The target is an Sm domain-containing protein from Nematocida.

Target sequence: MEQISEFIDCPVSVRTYCGSNYYGTLLAIDQYLNIVLQNATIDSGIKKGFLFVKGSNILLLTLVE

Starting nanobody binder, numbered sequentially along the chain: QVQLQESGGGLVQAGDSLRLSCTTSGSTSSIYLMGWFRQAPGEEREFGASISRGGFTIYADSVKGRFTISRDNAKNTVYLQMNSLKAEDTAVYYCAAGSSIISKDPEGYDYWGQGTQVTVSS

Co-folded model of the target and the binder:
């Protein structure tokens, strides 16, 4: 597997091409950049136990301090 | 502090190849992502390609199949191999570095080179 899995279990922020922002713990990532966030917060304040984000929608993925 | 220096730009004919280099120096331990952006006159900087510390690459659709990004960690250098160049590839090419996991947006990069001009004549 490629070396992008080093950020699993880290808190991350996601910005999508549609302008949405998500925050959560990076639980999984695959070779197509599809991700699953655990305990995610969507920019409207909506919370999800798990959130799937399709890799083609990801503009920016960063570590949250 | 991180410094980036691009080289390898120039004037070429359509269909030609050109290889850009970007050498990093300074405190690079926090750099997880390196990328190339380009900017034609009067346009915004456009994502071209990125490479993670572990070698994972992402390409803009406009260059996919023609450009290849690679890195040589021993030389602290990232390369952009540009094949089958077209007039629309004419731009200033910028090397960028940051701590983002993934970014196709300039915002995800903290350090930038001064740019190298690539001109493709028909």
């Amino acid at each position: 597997m490629e070396q992008i899995s080093e950020f699993i279990d880290c808190p991350v922020s996601v910005r999508t091409y549609c302008g949405s922002n998500y925050y959560g713990t990076l639980l999984a990532i695959d070779q197509y950049l599809n991700i699953v966030l655990q305990n995610a917060t969507i920019d409207s304040g909506i919370k999800k136990g798990f959130l799937f984000v399709k890799g083609s929608n990801i503009l920016l993925l960063t570590l949250v301090e | 502090q991180v410094q980036l220096q691009e080289s390898g730009g120039g004037l070429v004919q359509a269909g030609d190849s050109l290889r850009l280099s970007c050498t990093t120096s300074g405190s690079t331990s926090s750099i997880y992502l390196m990328g190339w952006f380009r900017q034609a006159p009067g346009e915004e900087r456009e994502f071209g390609a990125s490479i993670s510390r572990g070698g994972f690459t992402i390409y803009a659709d406009s260059v996919k199949g023609r450009f290849t990004i690679s890195r040589d960690n021993a030389k602290n250098t990232v390369y952009l191999q540009m094949n089958s160049l077209k007039a629309e590839d004419t731009a200033v090419y910028y090397c960028a570095a940051g701590s983002s996991i993934i970014s196709k947006d300039p915002e995800g990069y903290d350090y930038w080179g001064q740019g190298t001009q690539v001109t493709v004549s028909s």

All structures, and every gain, loss or lack of change described here, come from computation rather than measurement.

The first candidate carries Lys104Arg in the binder's CDR3, and predicted binding is stronger. Lysine contributes only a backbone hydrogen bond with target Leu59. Arginine keeps it, packs against target Tyr17 and hydrogen-bonds to the backbone of target Gly55 and Ile58. Its broad guanidinium group offers several donors, which probably suits these backbone oxygens. This candidate becomes the reference for further swaps.

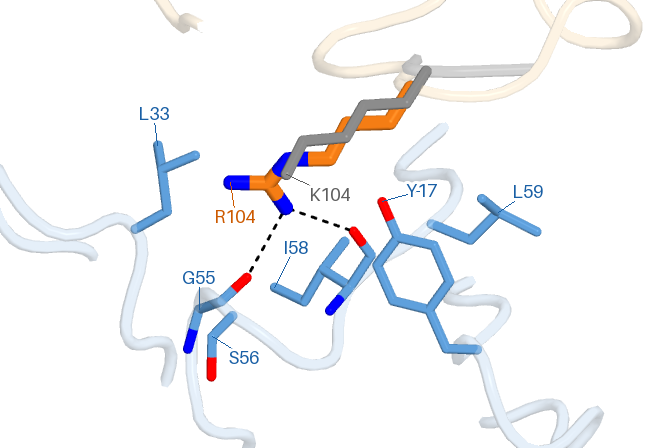
Lys104Arg near target Tyr17, Gly55, Ile58 and Leu59, with the old side chain gray, the new one orange and target residues blue. In every panel, a dashed line is a polar contact in that particular model; the text counts only contacts that most of the models share.

With Gly54Ser in CDR2, computed binding is essentially unchanged. Serine, like glycine, only grazes target Glu2 and Gln3, so its hydroxyl appears to find no useful partner. The reference stays.

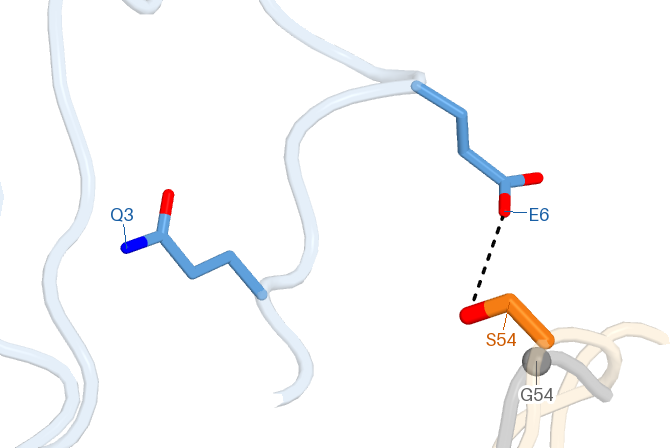
Gly54Ser beside target Gln3 and Glu6.

Ile102Val/Arg104Lys, both in CDR3, is predicted to impair binding. Valine retains the packing on target Leu33 and Leu61 and the backbone bond with Leu61, but it is a carbon shorter and loses target Ile4. Lysine still touches target Tyr17 but gives up the bonds to Gly55 and Ile58. Either loss could contribute, and neither swap is kept.

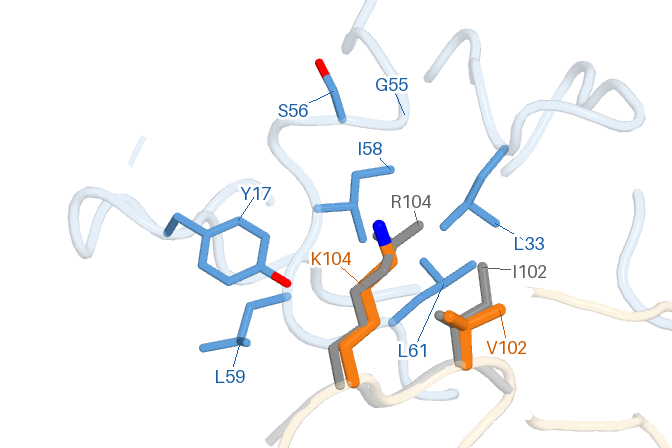
Ile102Val/Arg104Lys with target Tyr17, Leu33, Gly55, Ile58 and Leu61.

For Gly54Ser/Ser100Ala, the predicted effect is positive. Binder residue 54 still barely reaches target Gln3, and residue 100 in CDR3 remains at the fringe of target Leu60, Leu61 and Thr62. Elsewhere, binder Glu107 gains packing on target Leu60. Since Gly54Ser alone is neutral, the alanine is the likelier cause, alone or together with the serine, although its own contacts do not explain the gain. Both swaps enter the reference.

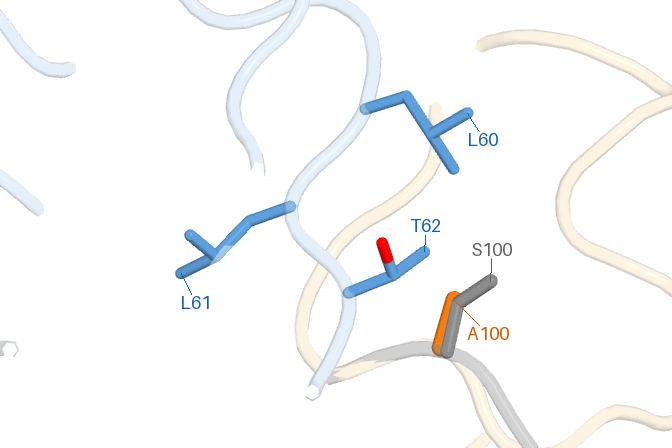
Ser100Ala beside target Leu60, Leu61 and Thr62.

Computed binding goes down sharply with the CDR3 pair Ile101Asp/Asp105Val. Binder Ile101 lies against target Ile4, Phe7, Leu61 and Leu63. Aspartate loses the packing on Ile4 and Leu61, though it touches Thr62 and hydrogen-bonds to the Leu63 backbone. Val105 adds target Tyr17 to the existing Leu59 contact. The pose shifts, and despite some new contacts, binder Tyr32 leaves target Phe7 and binder Arg104 leaves target Tyr17 and Gly55. A charge in this hydrophobic patch is a plausible cause, but it is not tested alone.

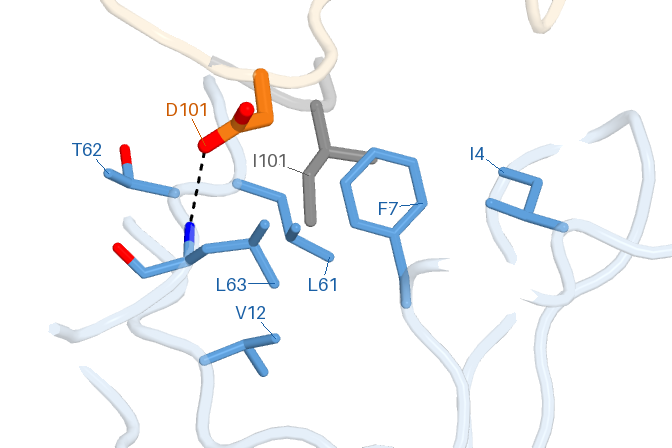
Ile101Asp among target Ile4, Phe7, Leu61, Thr62 and Leu63.

Ile101Leu/Arg104Lys makes predicted binding much weaker. Leucine keeps most of isoleucine's contacts but trades target Ile4 for Thr62, while lysine is left with only the backbone bond to target Leu59. Leucine is as hydrophobic as isoleucine, so any cost at 101 may reflect its different branching. That cost cannot be separated from the loss of arginine.

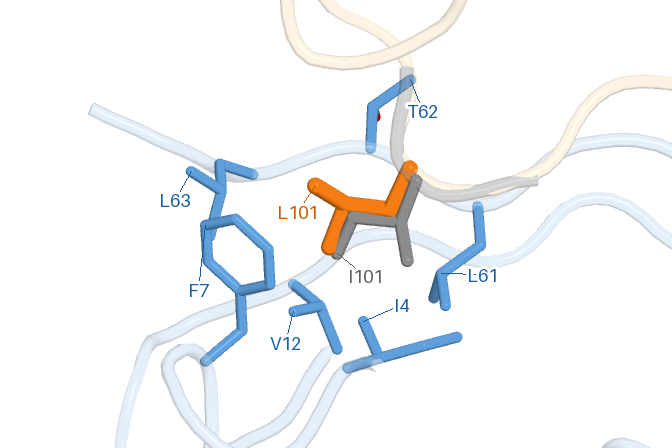
Ile101Leu among target Ile4, Phe7, Leu61, Thr62 and Leu63.

The predicted effect of Ile101Val/Asp105Glu/Glu107Tyr, all in CDR3, is strongly negative. Valine also exchanges target Ile4 for Thr62, and binder Tyr32 loses target Phe7. Glu105 packs on target Leu59 as aspartate does. Tyr107 stays against target Leu60 but, being uncharged, cannot keep glutamate's salt bridge with target Arg15. Both the smaller hydrophobic side chain and the missing charge pair may matter.

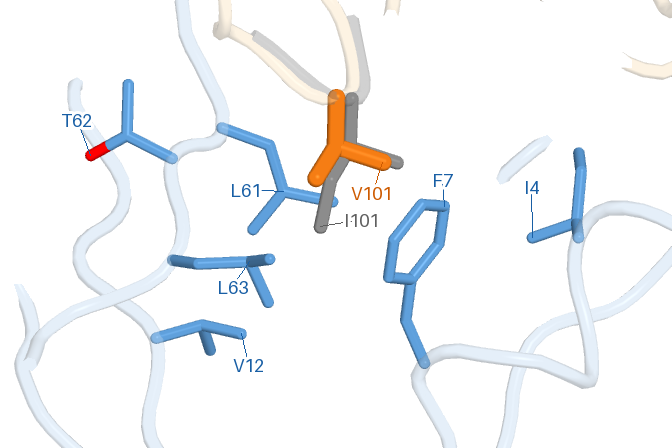
Ile101Val among target Ile4, Phe7, Leu61, Thr62 and Leu63.

The candidate Leu33Ile/Phe56Leu/Ile58Ser is predicted to improve binding. Binder residue 33, in CDR1, has no lasting target contact in either form. In CDR2, Phe56 touches target Met1, Gln31 and Leu33, whereas Leu56 exchanges Met1 for Ile4 and Ile29. Binder Ser58 largely gives up isoleucine's packing on target Leu33, and binder Arg53 gains a salt bridge with target Glu6. The smaller side chains may let CDR2 settle against the target's aliphatic residues, though no swap can be credited individually. All three pass into the reference.

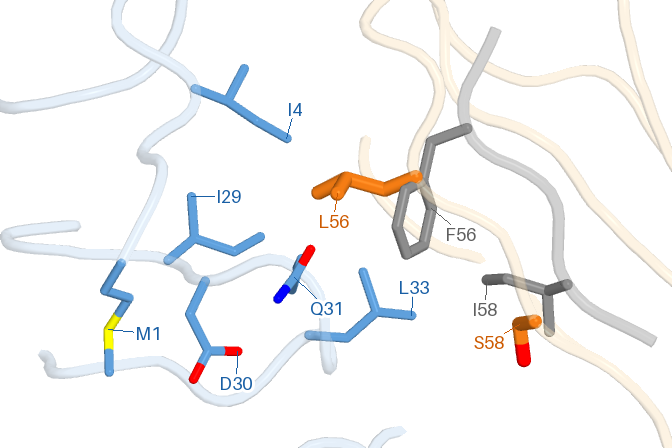
Phe56Leu/Ile58Ser near target Met1, Ile4, Ile29, Gln31 and Leu33.

With Ser52Val/Thr57Ile/Arg104Leu/Gly108Asp, computed binding goes down steeply. The complex cannot be placed with confidence, so the new contacts are unknown. In the reference, binder Ser52 makes no consistent contact, while Thr57 and Gly108 only brush target Leu33 and Leu60, respectively. Binder Arg104 has the most to lose, since leucine cannot make side-chain hydrogen bonds, but the other swaps may share the blame.

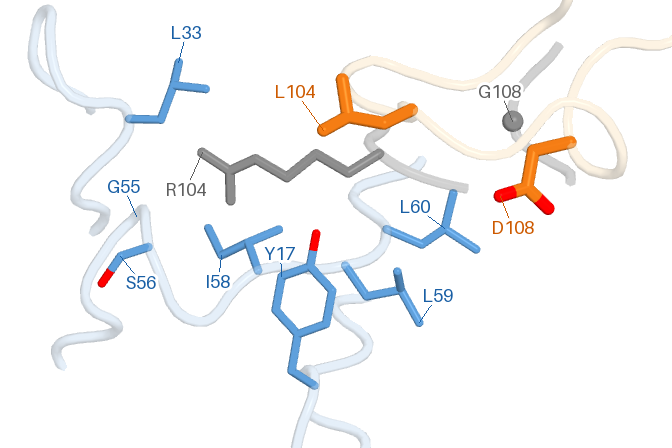
Arg104Leu/Gly108Asp with target Tyr17, Gly55, Ile58, Leu59 and Leu60.

Predicted binding is weaker for Tyr32Asn/Thr57Ile/Ser103Asn, which alters each CDR. Asn32 packs on target Phe7 as tyrosine does, and Ile57 remains marginal to target Leu33. Ser103 only skims target Leu59 and Leu60, whereas Asn103 packs on Leu60. Binder Glu107 meanwhile loses both Leu60 and its salt bridge with target Arg15, suggesting that the asparagine displaces it.

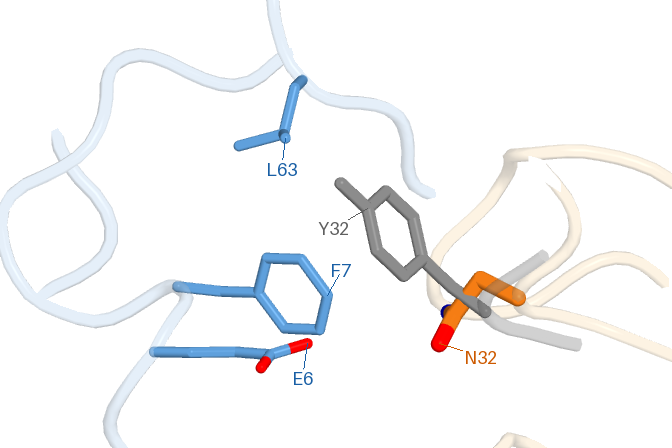
Tyr32Asn near target Glu6, Phe7 and Leu63.

Leu56Phe/Ala100Thr/Arg104Pro/Glu107Pro has a large negative predicted effect. Phe56 touches only target Glu2, abandoning leucine's hydrophobic partners. Pro104 rests on target Leu59, but proline lacks a backbone NH and all of arginine's hydrogen bonds disappear. Pro107 loses target Arg15 and Leu60. The pose shifts and the salt bridge from binder Arg53 to target Glu6 breaks. New contacts, including those of Thr100 with target Leu60 and Thr62, evidently do not compensate.

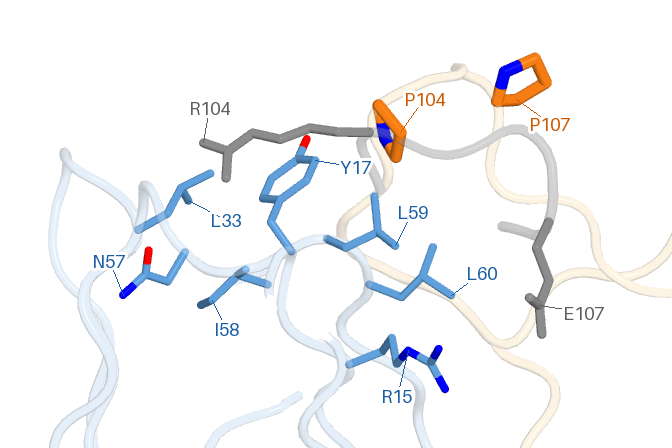
Arg104Pro/Glu107Pro with target Arg15, Tyr17, Ile58, Leu59 and Leu60.

Tyr32Asn/Thr57Ile leaves computed binding about level, and the reference stands. Asn32 still packs on target Phe7, Ile57 hardly meets target Leu33, and binder Ser54 gains a contact with target Gln3. The aromatic ring at 32 therefore seems dispensable. The comparison also points to Ser103Asn as the cost in Tyr32Asn/Thr57Ile/Ser103Asn, where binder Glu107 loses its contacts.

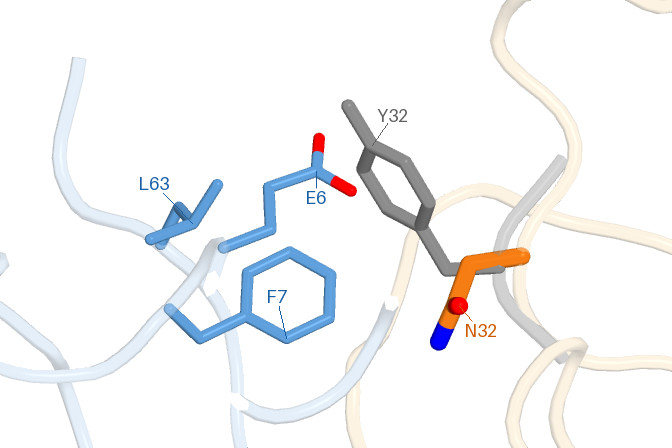
Tyr32Asn beside target Glu6, Phe7 and Leu63.

Tyr32Gln/Ser52Leu/Ile101Ala is predicted to impair binding severely. Gln32 keeps target Phe7, and Leu52 newly reaches target Ile4, while binder Leu56 loses target Ile29. Ala101 retains the backbone bond with target Leu61 and still touches Phe7 and Leu61, but no longer reaches Leu63. A methyl group probably underfills this hydrophobic site, although crowding by Leu52 could also contribute.

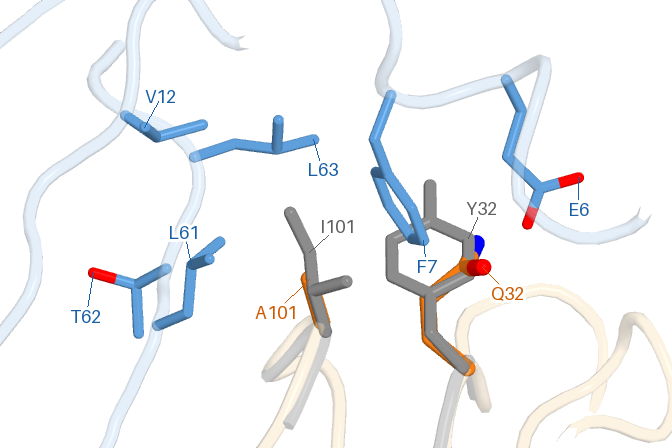
Ile101Ala/Tyr32Gln with target Phe7, Leu61, Thr62 and Leu63.

Computed binding goes up with Tyr32Asn/Ser54His/Ser103Asn/Gly108Glu. Binder Ser54 packs only on target Ile4, whereas histidine spans target Gln3, Ile4, Glu6 and Phe7 and hydrogen-bonds to the Gln3 backbone. Asn32 now just brushes target Glu6 and Phe7. Asn103 and Glu108 both pack on target Leu60, and binder Glu107 again loses Arg15 and Leu60. The flat, polar imidazole seems well suited to this partly polar, partly hydrophobic surface and may outweigh that loss, but its effect is not isolated. The reference takes all four swaps.

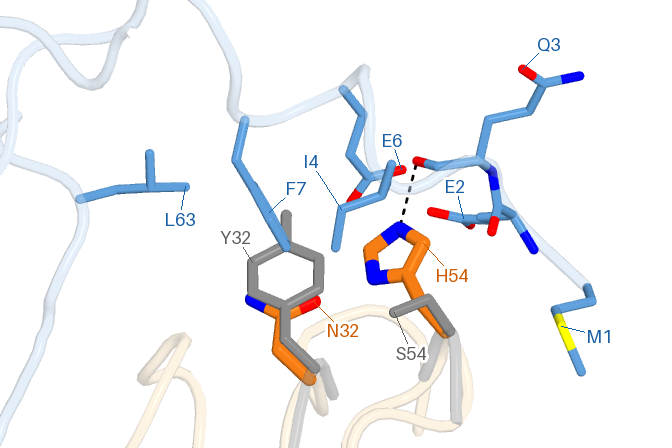
Ser54His/Tyr32Asn beside target Gln3, Ile4, Glu6 and Phe7.

The predicted effect of Thr57Glu is neutral. Threonine lies at the edge of target Leu33, and glutamate only skirts Gln31 and Leu33. This CDR2 position appears too peripheral for the added charge to matter, and the swap is not retained.

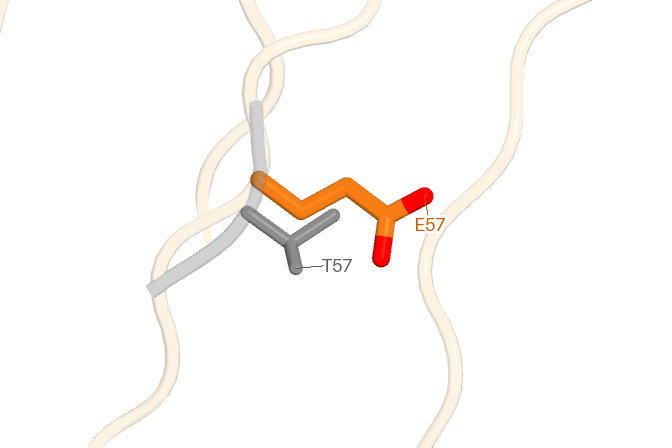
Thr57Glu, with no target residue close enough to be drawn.

For Arg53Asn/Ala100Leu/Ile102Tyr/Asp105Tyr, predicted binding is far weaker, and no reliable pose emerges. Asparagine removes the charge that pairs with target Glu6. The other swaps add bulk to CDR3, where binder Ala100 lies near target Leu60 through Thr62, Ile102 packs on target Leu33, Ile58 and Leu61, and Asp105 rests on target Leu59. Crowding along this strand is plausible, but there are no modelled contacts to confirm it.

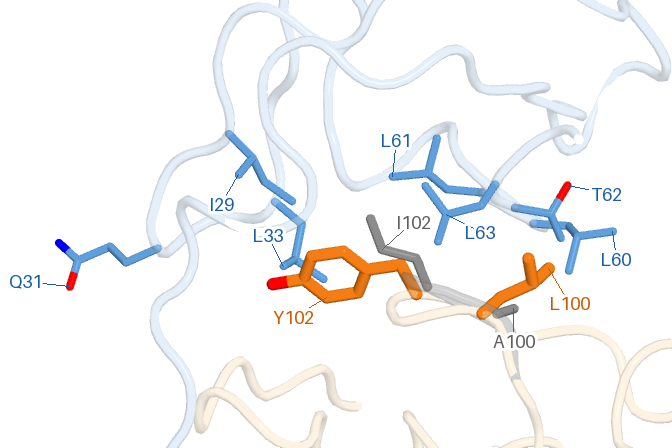
Ile102Tyr/Ala100Leu laid onto the reference pose, near target Leu33, Leu60, Leu61 and Thr62.

Ile102Leu/Asn103Pro/Arg104Lys/Glu108Pro sends computed binding down markedly, again without a trustworthy pose. The swaps reshape the side chain facing target Leu33, Ile58 and Leu61, remove the arginine, and replace two residues that pack on target Leu60. Proline at 103 falls between binder residues whose backbones bond to target Leu61 and Leu59, so it may distort that pairing. The individual effects remain unresolved.

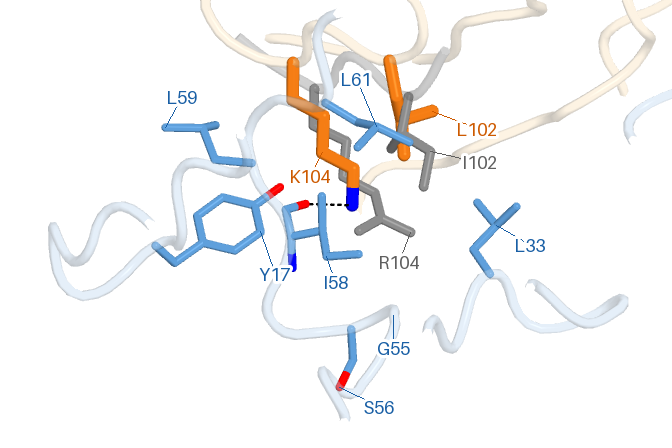
Ile102Leu/Arg104Lys with target Tyr17, Leu33, Gly55, Ile58 and Leu61.

The best design overall is the reference established by Tyr32Asn/Ser54His/Ser103Asn/Gly108Glu. Relative to the start it carries Tyr32Asn/Leu33Ile/Gly54His/Phe56Leu/Ile58Ser/Ser100Ala/Ser103Asn/Lys104Arg/Gly108Glu. Its predicted binding is much stronger, and its interface is modelled with confidence.

Final sequence: QVQLQESGGGLVQAGDSLRLSCTTSGSTSSINIMGWFRQAPGEEREFGASISRHGLTSYADSVKGRFTISRDNAKNTVYLQMNSLKAEDTAVYYCAAGSAIINRDPEEYDYWGQGTQVTVSS

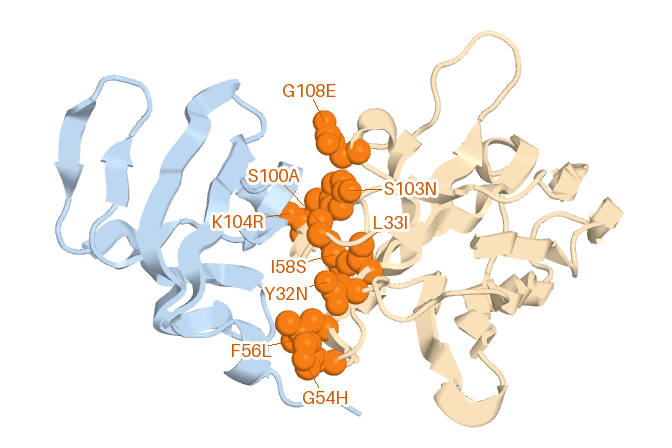
The final complex, with the target pale blue, the binder pale orange and side chains that differ from the start as orange spheres.

The predictions favor a CDR3 that runs along the target strand, with backbone hydrogen bonds from binder 101 and 102 to target Leu61 and from binder 104 to target Leu59. Isoleucine is preferred at 101, against target Phe7, Leu61 and Leu63, and at 102, against target Leu33, Ile58 and Leu61. Every candidate replacing either is predicted to bind more weakly, though all carry other swaps too. Arginine at 104 has the most direct support, adding packing on target Tyr17 and hydrogen bonds to the Gly55 and Ile58 backbone.

In CDR2, the favored combination is Arg53 opposite target Glu6, His54 across the target's Gln3 to Phe7 stretch, and Leu56 against target Ile4, Ile29 and Leu33. Binder positions 32 and 57 appear tolerant, and a small residue suits 100. Binder Asp105 covers target Leu59, and Asn103 and Glu108 cover Leu60, although Asn103 appears costly in another combination. The predictions argue against charge or reduced size at 101, loss of the arginine at 104, and prolines or added bulk where CDR3 pairs with the target strand.